# Designing a nanobody against a bacterial nucleotidyl transferase domain

Target, a bacterial polymerase nucleotidyl transferase domain-containing protein: MAAEKTKLIKTIDKFIKETNKRFAIKRVVLFGSFVDGRYKKYSDIDLAVVSDGFKNMNYFDRLVALGTIAWKTKTTEIEALGFTEKEYKKADDMDILGEIKKNGKIIYENTALYRRNKDSAK

Starting nanobody, numbered sequentially along its chain: EVQLVESGGGLVQAGGSLRLFCAASGFTISNYTMAWLRQAPGKRREWVALILASGYPFYADSVKDRFTISRDNAKNTVSLQMNSLKPEDTAIYFCARAYLPDDILWGQGTQVTVSS

Modelled complex:
Amino acid sequence: MAAEKTKLIKTIDKFIKETNKRFAIKRVVLFGSFVDGRYKKYSDIDLAVVSDGFKNMNYFDRLVALGTIAWKTKTTEIEALGFTEKEYKKADDMDILGEIKKNGKIIYENTALYRRNKDSAK
Amino acid sequence: EVQLVESGGGLVQAGGSLRLFCAASGFTISNYTMAWLRQAPGKRREWVALILASGYPFYADSVKDRFTISRDNAKNTVSLQMNSLKPEDTAIYFCARAYLPDDILWGQGTQVTVSS
Repeated sequence: MAAEKTKLIKTIDKFIKETNKRFAIKRVVLFGSFVDGRYKKYSDIDLAVVSDGFKNMNYFDRLVALGTIAWKTKTTEIEALGFTEKEYKKADDMDILGEIKKNGKIIYENTALYRRNKDSAK
Repeated sequence: EVQLVESGGGLVQAGGSLRLFCAASGFTISNYTMAWLRQAPGKRREWVALILASGYPFYADSVKDRFTISRDNAKNTVSLQMNSLKPEDTAIYFCARAYLPDDILWGQGTQVTVSS
């Protein structure tokens, strides 16, 4: 119970920390079976990662980049998708991102990111 | 040894339908995002569709509303239903296990030819 929640939080935080080094994250949304309350095993953690660092990447290349981070951080129970802020704002009920926005839970948000030129060395 | 094997390609008239299958062996697809990509003669390989381990699908704009990606974890297969086919859909179609940029597992591909 508490130990499982702590491990889940630590897993997600490790992934977000490393991802933020490559893609300046605006927000992360948790979705899928975990949000629905049906999750009893930590086999799949579905995250939508919103960053303008994905602007020139198709969904497949974004998936591969985020999967690489999950593998390197040993957080491979995370399945992460990348979206731009524009895609996130334009999503409607008829597409998957619209469902993520409707049924997902924002677990990370950086409201000050757009004002800063983050260190490119990260 | 891990493998992906595509099947179901062939020659079809424009406006027709075709269903591709991808059988995985040596690993269980249930934990992976699976994808279809295609390569037309003289062109770069392009992404067509992907489906998360959770079952959420995503599509390239050029095939949205015409193609449906599905997974059957019990049979360890991924499929691509292709409807309203156009000559520009002519390509070799590849199944992929998408994970690492240098460690994507690919099948050998199956030819789809759409005649006008």

All structures and effects on binding described here come from computational prediction, not from laboratory measurement.

## The CDR2 contacts

Q: Does predicted binding survive changing the binder's tyrosine 56 to leucine?

A: Yes, essentially intact. Tyr56, in CDR2, rests against the target's Ile96, and leucine does the same. In this pose, a nonpolar side chain appears to be enough for that contact. With no gain, the starting sequence remains the working design.

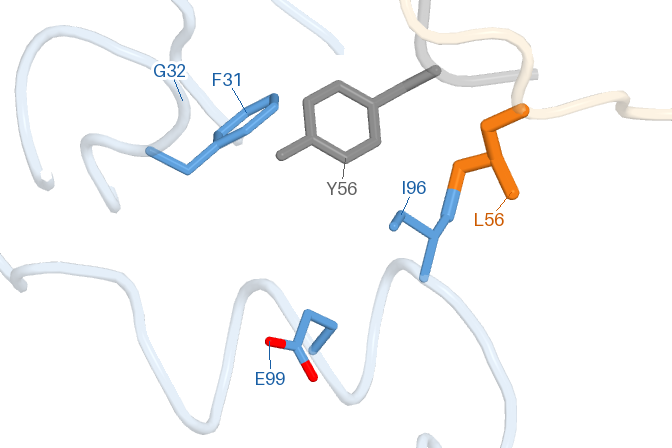
Tyrosine 56 to leucine near target Ile96 and Glu99, with the old side chain in gray, the new one in orange and target residues in blue. Dashes in these pictures mark polar contacts in a single prediction; some don't hold up in repeat predictions, and the text doesn't count them.

Q: Does changing the binder's proline 57 to isoleucine and phenylalanine 58 to glycine hurt or help predicted binding?

A: It hurts. Pro57 only grazes the target's Ile96, but Phe58 covers a hydrophobic patch made of target Leu81, Phe83 and Ile96. The variant cannot be placed reliably on the target. Losing the ring is a plausible cause, though both changes could also loosen the backbone, and their effects cannot be separated. Neither is kept.

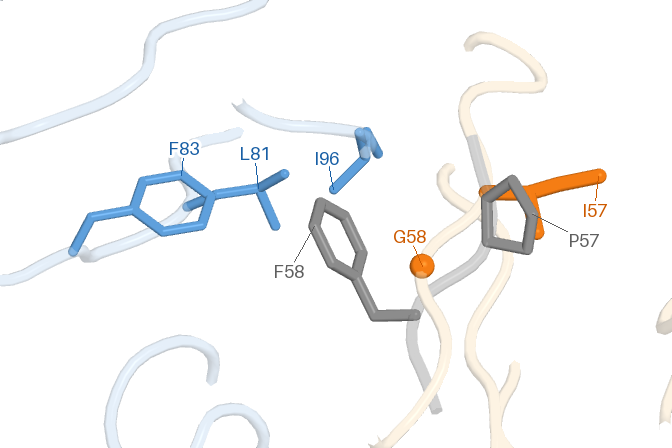
Proline 57 to isoleucine and phenylalanine 58 to glycine, with target Leu81, Phe83 and Ile96.

Q: Should I expect changing the binder's serine 54 to arginine to leave binding intact, or alter it?

A: Expect it to alter binding, and much for the better. Ser54 in CDR2 has no consistent partner, whereas arginine forms a salt bridge with Asp46 on a target strand. Its long, positively charged side chain seems to reach an acid that serine cannot use. The binder also shifts on the target, so the gain may extend beyond this one pair. Arg54 enters the working design.

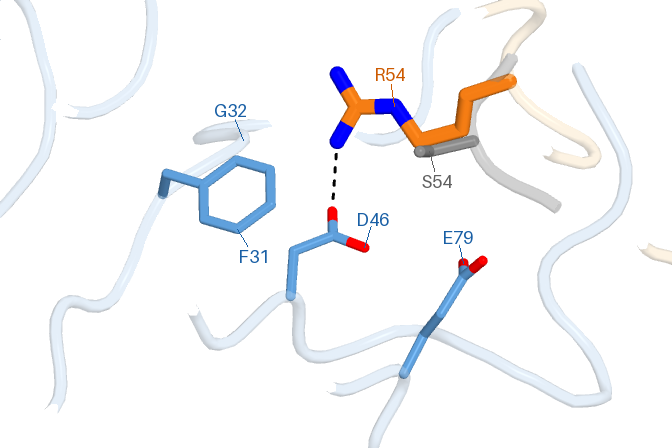
Serine 54 to arginine, with target Phe31, Asp46 and Glu79.

Q: What is the predicted consequence for binding of changing the binder's arginine 54 to isoleucine?

A: Decline. The salt bridge to target Asp46 disappears, and isoleucine merely brushes target Ile96. Elsewhere, the binder's Tyr99 gains a hydrogen bond to the backbone of target Thr76, but this apparently does not make up for the lost charge pair. Arg54 stays.

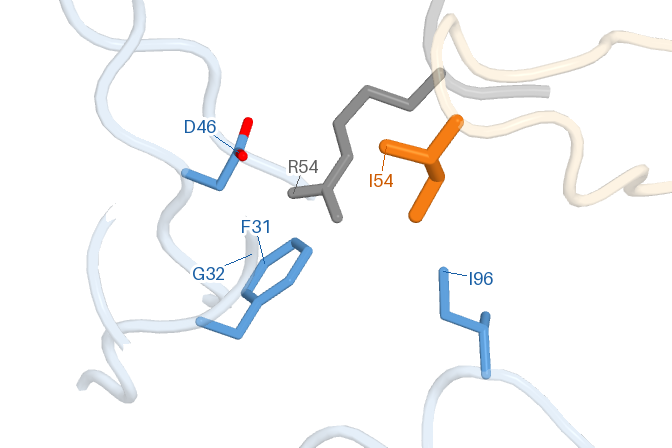
Arginine 54 to isoleucine, with target Phe31, Asp46 and Ile96.

Q: If the binder's phenylalanine 58 changes to threonine, is the modelled complex more or less stable?

A: Much less stable. In the working design's shifted pose, Phe58 touches target Tyr59, Phe83, Met94 and Ile96. Threonine retains only Tyr59. A short, partly polar side chain probably cannot span a patch that suits a broad hydrophobic ring. Phe58 is retained.

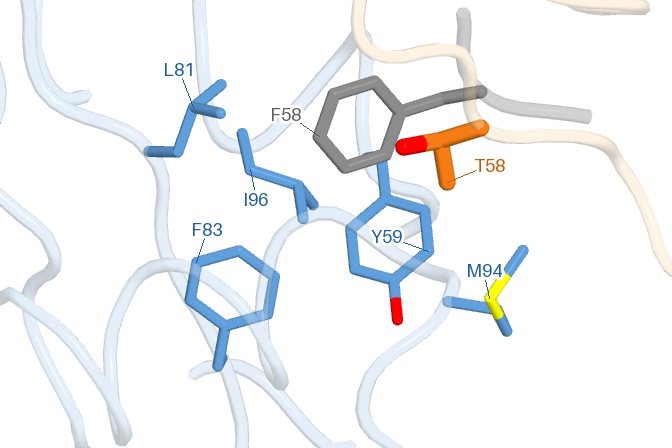
Phenylalanine 58 to threonine, with target Tyr59, Phe83, Met94 and Ile96.

Q: Does predicted binding survive changing the binder's leucine 52 to lysine?

A: No, it weakens greatly. Leu52 in CDR2 lies against Leu81 on a target strand, and with lysine the prediction finds no dependable arrangement. Target Asp46 and Glu79 are nearby, but position 52 itself faces a nonpolar partner, where shielding a charge from water is likely to be costly. The change is dropped.

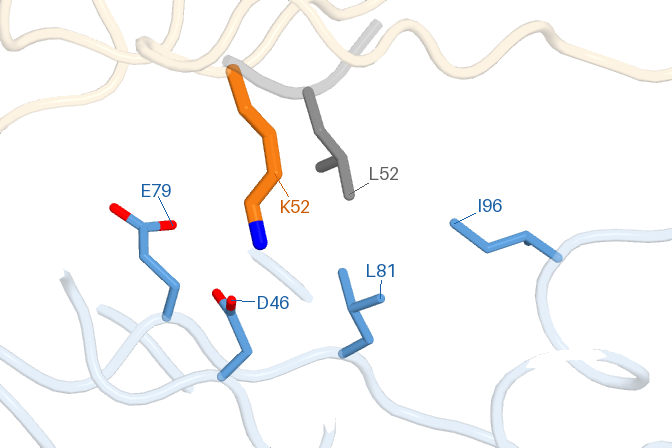
Leucine 52 to lysine, with target Asp46, Glu79, Leu81 and Ile96.

Q: Does changing the binder's leucine 50 to glutamine hurt or help predicted binding?

A: It hurts. Leu50 in CDR2 nestles against the target's helical residues Tyr59 and Phe60. Glutamine keeps the Tyr59 contact but trades the packing against Phe60 for a hydrogen bond to that residue's backbone. Nonpolar contact seems to be worth more here than the new bond, and Leu50 stays.

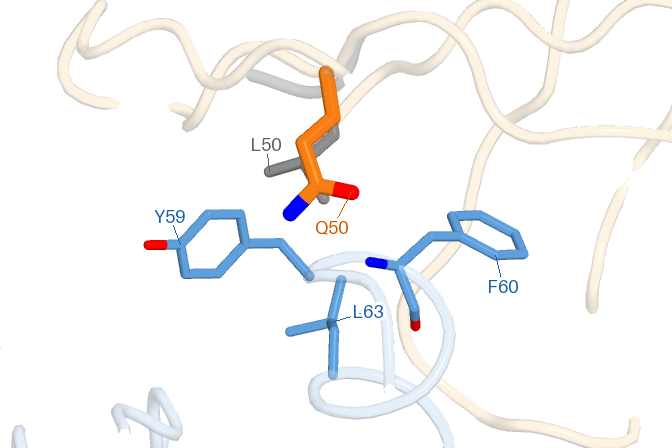
Leucine 50 to glutamine, with target Tyr59, Phe60 and Leu63.

Q: Should I expect changing the binder's leucine 50 to tyrosine and arginine 54 to tyrosine to leave binding intact, or alter it?

A: Expect it to alter binding, and much for the worse. The working design has Leu50 against target Tyr59 and Phe60, and Arg54 paired with target Asp46. The variant has no trustworthy placement. A ring may crowd position 50, and tyrosine cannot supply the charge at 54, but the blame cannot be divided. Both changes are discarded.

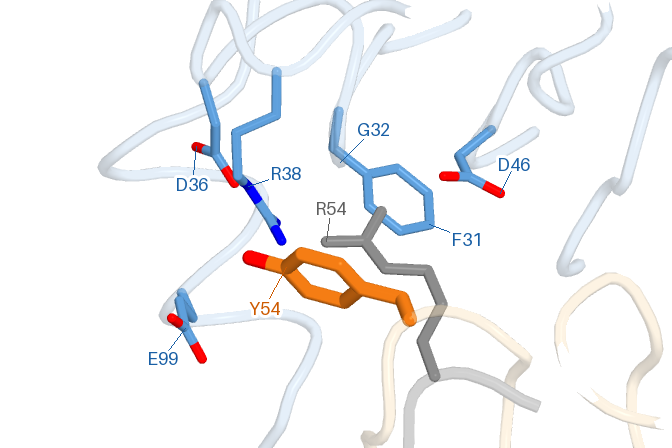
Arginine 54 to tyrosine, with target Phe31, Asp46 and Glu99.

## CDR3 along the target's helical face, and position 54

Q: What is the predicted consequence for binding of changing the binder's proline 101 to alanine?

A: Improvement. Pro101 in CDR3 leans on target Val64 and Thr68, while Ala101 instead makes a hydrogen bond to Thr68 through its own backbone. Proline lacks a backbone NH and restricts the shape of a loop, so replacing it may be what permits this bond. Ala101 joins Arg54 in the working design.

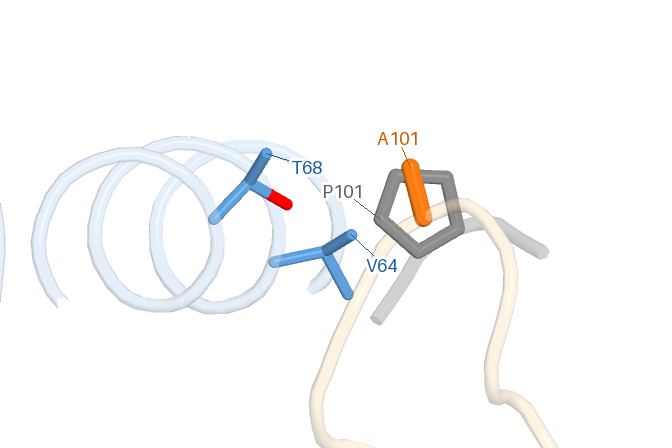
Proline 101 to alanine, with target Val64 and Thr68.

Q: If the binder's alanine 101 changes to isoleucine and isoleucine 104 to tryptophan, is the modelled complex more or less stable?

A: Much less stable. Ile101 touches target Thr68 but loses the backbone hydrogen bond. At the end of CDR3, Trp104 keeps the contact that Ile104 has with target Phe60 and adds one to target Val64. The extra bulk may push the loop out of position, though either change could be responsible. Neither is carried forward.

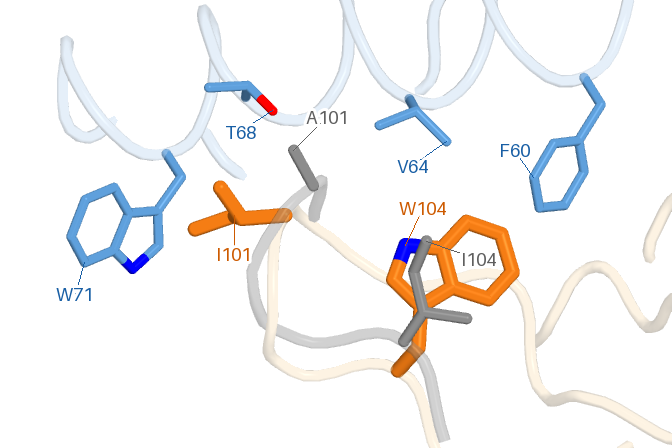
Alanine 101 to isoleucine and isoleucine 104 to tryptophan, with target Phe60, Val64 and Thr68.

Q: Does predicted binding survive changing the binder's arginine 54 to glutamine and isoleucine 104 to methionine?

A: No, it weakens. Neutral Gln54 loses the salt bridge and only skims target Phe31 and Asp46. Met104 still meets target Phe60, but the binder's Ala101 now touches target Thr68 without its hydrogen bond. The missing charge fits the earlier isoleucine result at 54, although methionine may contribute too. The working design is unchanged.

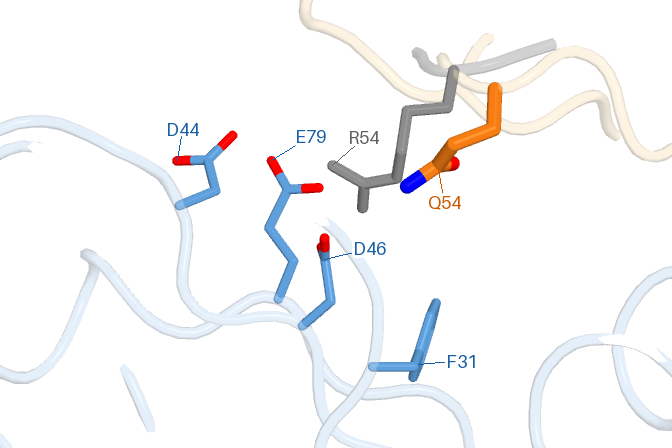
Arginine 54 to glutamine, with target Phe31, Asp46 and Glu79.

Q: Does changing the binder's isoleucine 104 to threonine hurt or help predicted binding?

A: It hurts a great deal. Ile104 sits against target Phe60, which threonine hardly reaches. Both side chains are branched, but threonine is smaller and carries a hydroxyl, so the loss suggests that the Phe60 ring needs nonpolar cover on this side. Ile104 stays.

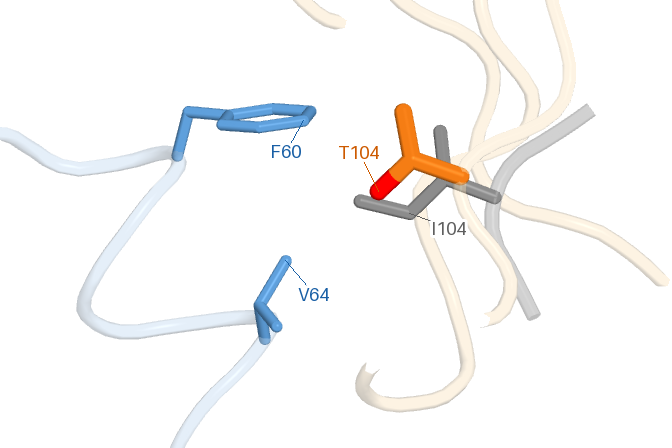
Isoleucine 104 to threonine, with target Phe60 and Val64.

Q: Should I expect changing the binder's arginine 54 to serine and tyrosine 99 to leucine to leave binding intact, or alter it?

A: Expect it to alter binding, and much for the worse. Ser54 gives up the salt bridge and has only faint contact with target Asp46 and Glu79. Position 99 in CDR3 just grazes the target's helical face with either side chain. The binder's Thr33 gains a hydrogen bond to target Glu79, and its Leu52 gains contacts with target Phe31 and Glu79, but these do not rescue the design. Undoing the earlier gain at 54 is the likeliest cause, though Leu99 is not tested alone. Both changes are dropped.

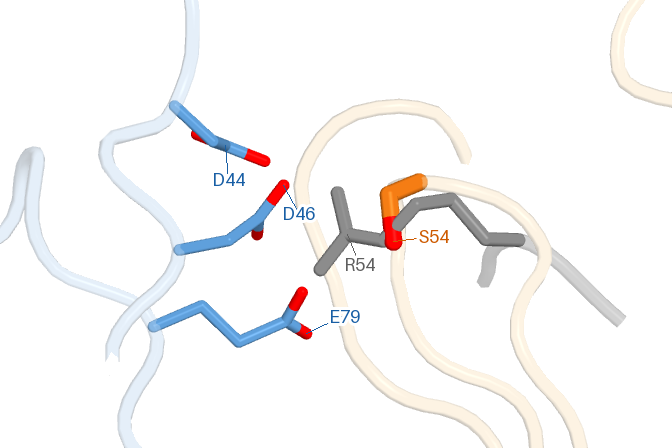
Arginine 54 to serine, with target Asp44, Asp46 and Glu79.

## Around the target's Phe60 and Trp71

Q: What is the predicted consequence for binding of changing the binder's leucine 50 to threonine?

A: Decline. Leucine's packing against target Tyr59 and Phe60 gives way to glancing contacts with target Phe60 and Leu63. As with glutamine, a more polar side chain seems a poor match for the two aromatic rings, and threonine is also short. Leu50 is retained.

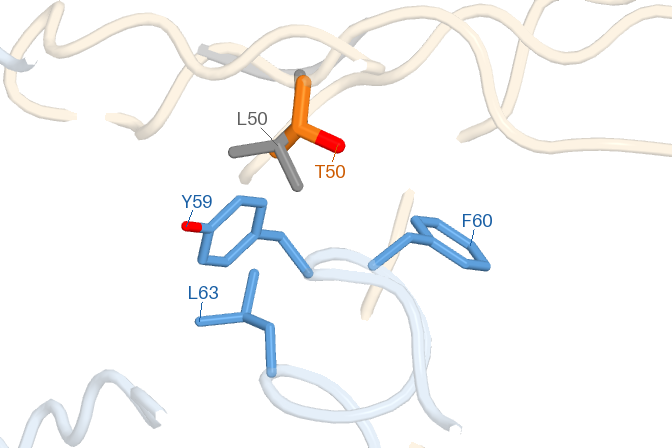
Leucine 50 to threonine, with target Tyr59, Phe60 and Leu63.

Q: If the binder's alanine 98 changes to valine and leucine 100 to tyrosine, is the modelled complex more or less stable?

A: More stable. In CDR3, Val98 keeps alanine's contact with target Phe60 and also reaches target Leu63. Leu100 touches target Thr68 and Trp71, whereas Tyr100 lies against Gly67 and Trp71. Glycine, having no side chain, may leave room on the helix for a flat ring. The binder's Arg54 also gains a salt bridge with target Glu99. Neither change can be credited alone, and both enter the working design.

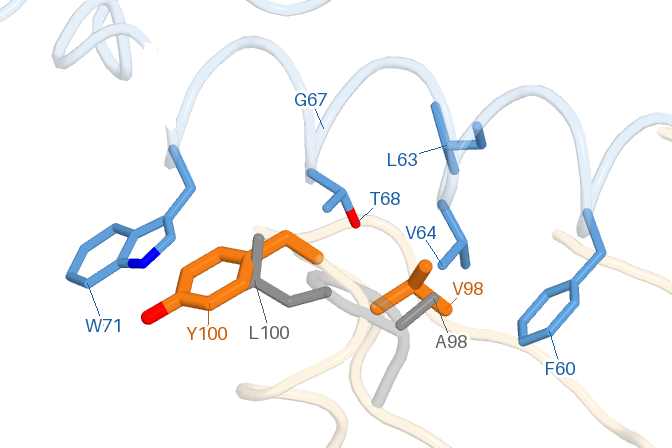
Alanine 98 to valine and leucine 100 to tyrosine, with target Phe60, Leu63, Gly67 and Trp71.

## The aromatic and charged contacts of CDR2 and CDR3

Q: Does predicted binding survive changing the binder's tyrosine 56 to methionine?

A: No, it weakens. Tyr56 now touches target Asp95 and Ile96 and forms a hydrogen bond with target Glu99. Methionine keeps only the Ile96 contact. The binder's Arg54 also loses its bridge to Glu99, and its Tyr100 loses contact with target Gly67. Leucine is tolerated in the starting design, where tyrosine lacks this hydrogen bond, so the value of the hydroxyl probably depends on the pose. Tyr56 stays.

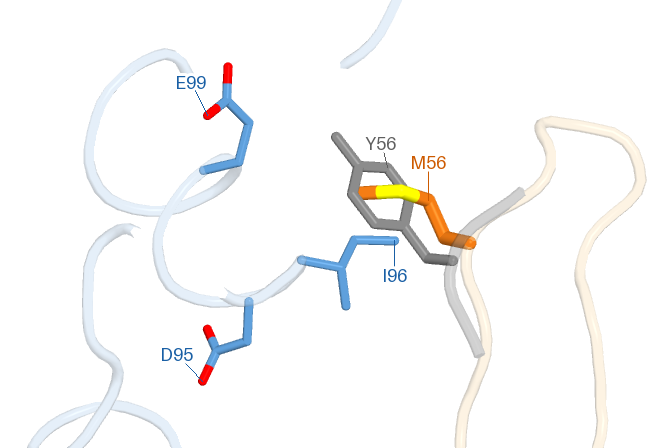
Tyrosine 56 to methionine, with target Asp95, Ile96 and Glu99.

Q: Does changing the binder's phenylalanine 58 to histidine hurt or help predicted binding?

A: It hurts. Phe58 spans target Tyr59, Phe83 and Ile96, but histidine reaches only Tyr59. Its ring is aromatic, yet smaller and more polar. Together with the threonine result, this suggests that the patch needs both size and hydrophobicity. Phe58 remains.

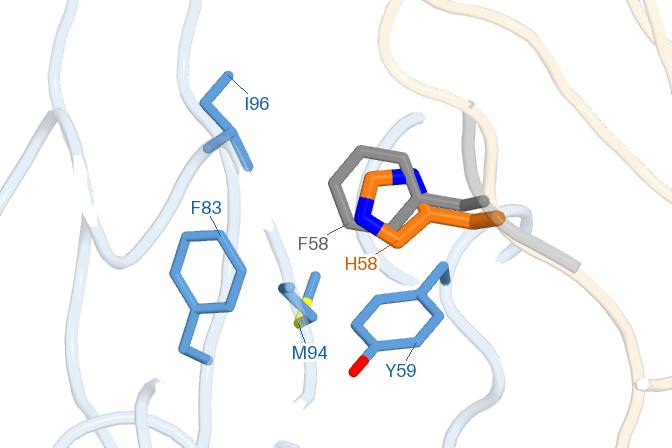
Phenylalanine 58 to histidine, with target Tyr59, Phe83 and Ile96.

Q: Should I expect changing the binder's tyrosine 100 to tryptophan to leave binding intact, or alter it?

A: Expect binding to stay about intact. Both rings lie against target Trp71, with tryptophan touching target Thr68 in place of Gly67. This site appears to have room for either aromatic side chain and no particular need for tyrosine's hydroxyl. With nothing gained, the working design keeps Tyr100.

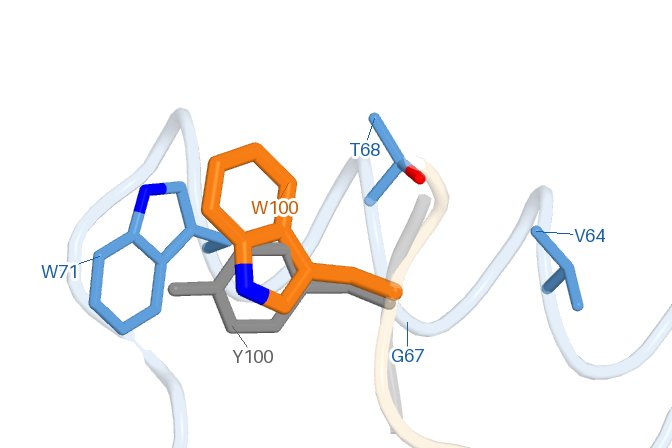
Tyrosine 100 to tryptophan, with target Gly67, Thr68 and Trp71.

Q: What is the predicted consequence for binding of changing the binder's arginine 54 to lysine?

A: Negligible. Arginine pairs with target Glu99 in the working design, while lysine pairs with target Asp46. Every uncharged replacement tried here, alone or with another change, fares worse than arginine. The position therefore seems to need a positive charge on a long side chain, with either acid as its partner. Arg54 is kept.

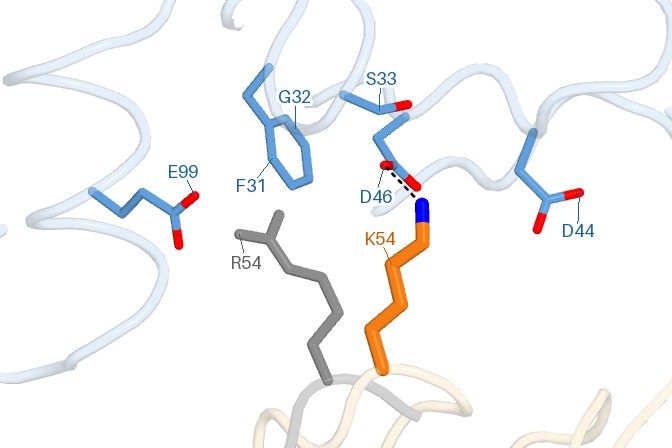
Arginine 54 to lysine, with target Asp46 and Glu99.

## What the target wants from a binder

The best design overall carries four changes: serine 54 to arginine, alanine 98 to valine, leucine 100 to tyrosine and proline 101 to alanine. It is predicted to bind far better than the starting nanobody, and its interface is modelled with confidence.

Final sequence: EVQLVESGGGLVQAGGSLRLFCAASGFTISNYTMAWLRQAPGKRREWVALILARGYPFYADSVKDRFTISRDNAKNTVSLQMNSLKPEDTAIYFCARVYYADDILWGQGTQVTVSS

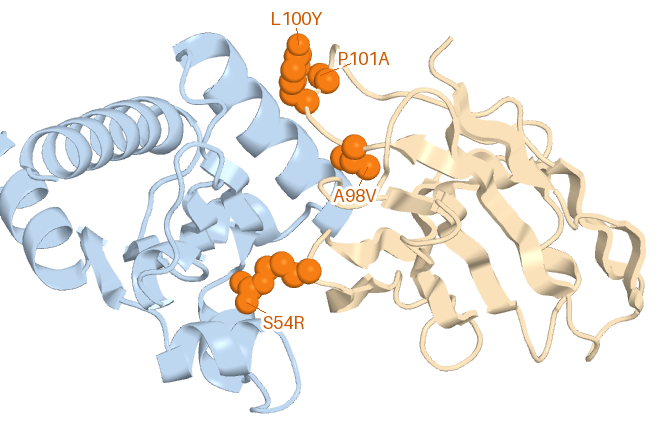
The whole final complex, with the target in pale blue, the binder in pale orange and the side chains that differ from the start as orange spheres.

The predictions favor hydrophobic cover for the target's Tyr59, Phe60 and Leu63. The binder's Leu50 and Val98 supply part of it, along with Thr33, Ala35, Leu37 and Trp47, four residues that are never varied. Isoleucine is also favored at binder position 104, although its contact with Phe60 is not among those of the final model. Farther along the helical face, the favored arrangement has tyrosine or tryptophan at binder position 100 against target Trp71, and alanine at 101 with its backbone bonded to target Thr68.

In CDR2, the predictions favor Leu52 against target Leu81, and Phe58 across target Tyr59, Phe83 and Ile96. Beside these nonpolar contacts, they favor arginine or lysine at 54 to pair with target Asp46 or Glu99, and Tyr56 to cover target Ile96 while bonding to Glu99.

They disfavor an uncharged residue at binder position 54, lysine at 52, smaller or more polar side chains at 50, 58 and 104, and added bulk at 101 and 104 together. An extra hydrogen bond or contact is not predicted to pay when it comes at the cost of the salt bridge or the central hydrophobic packing.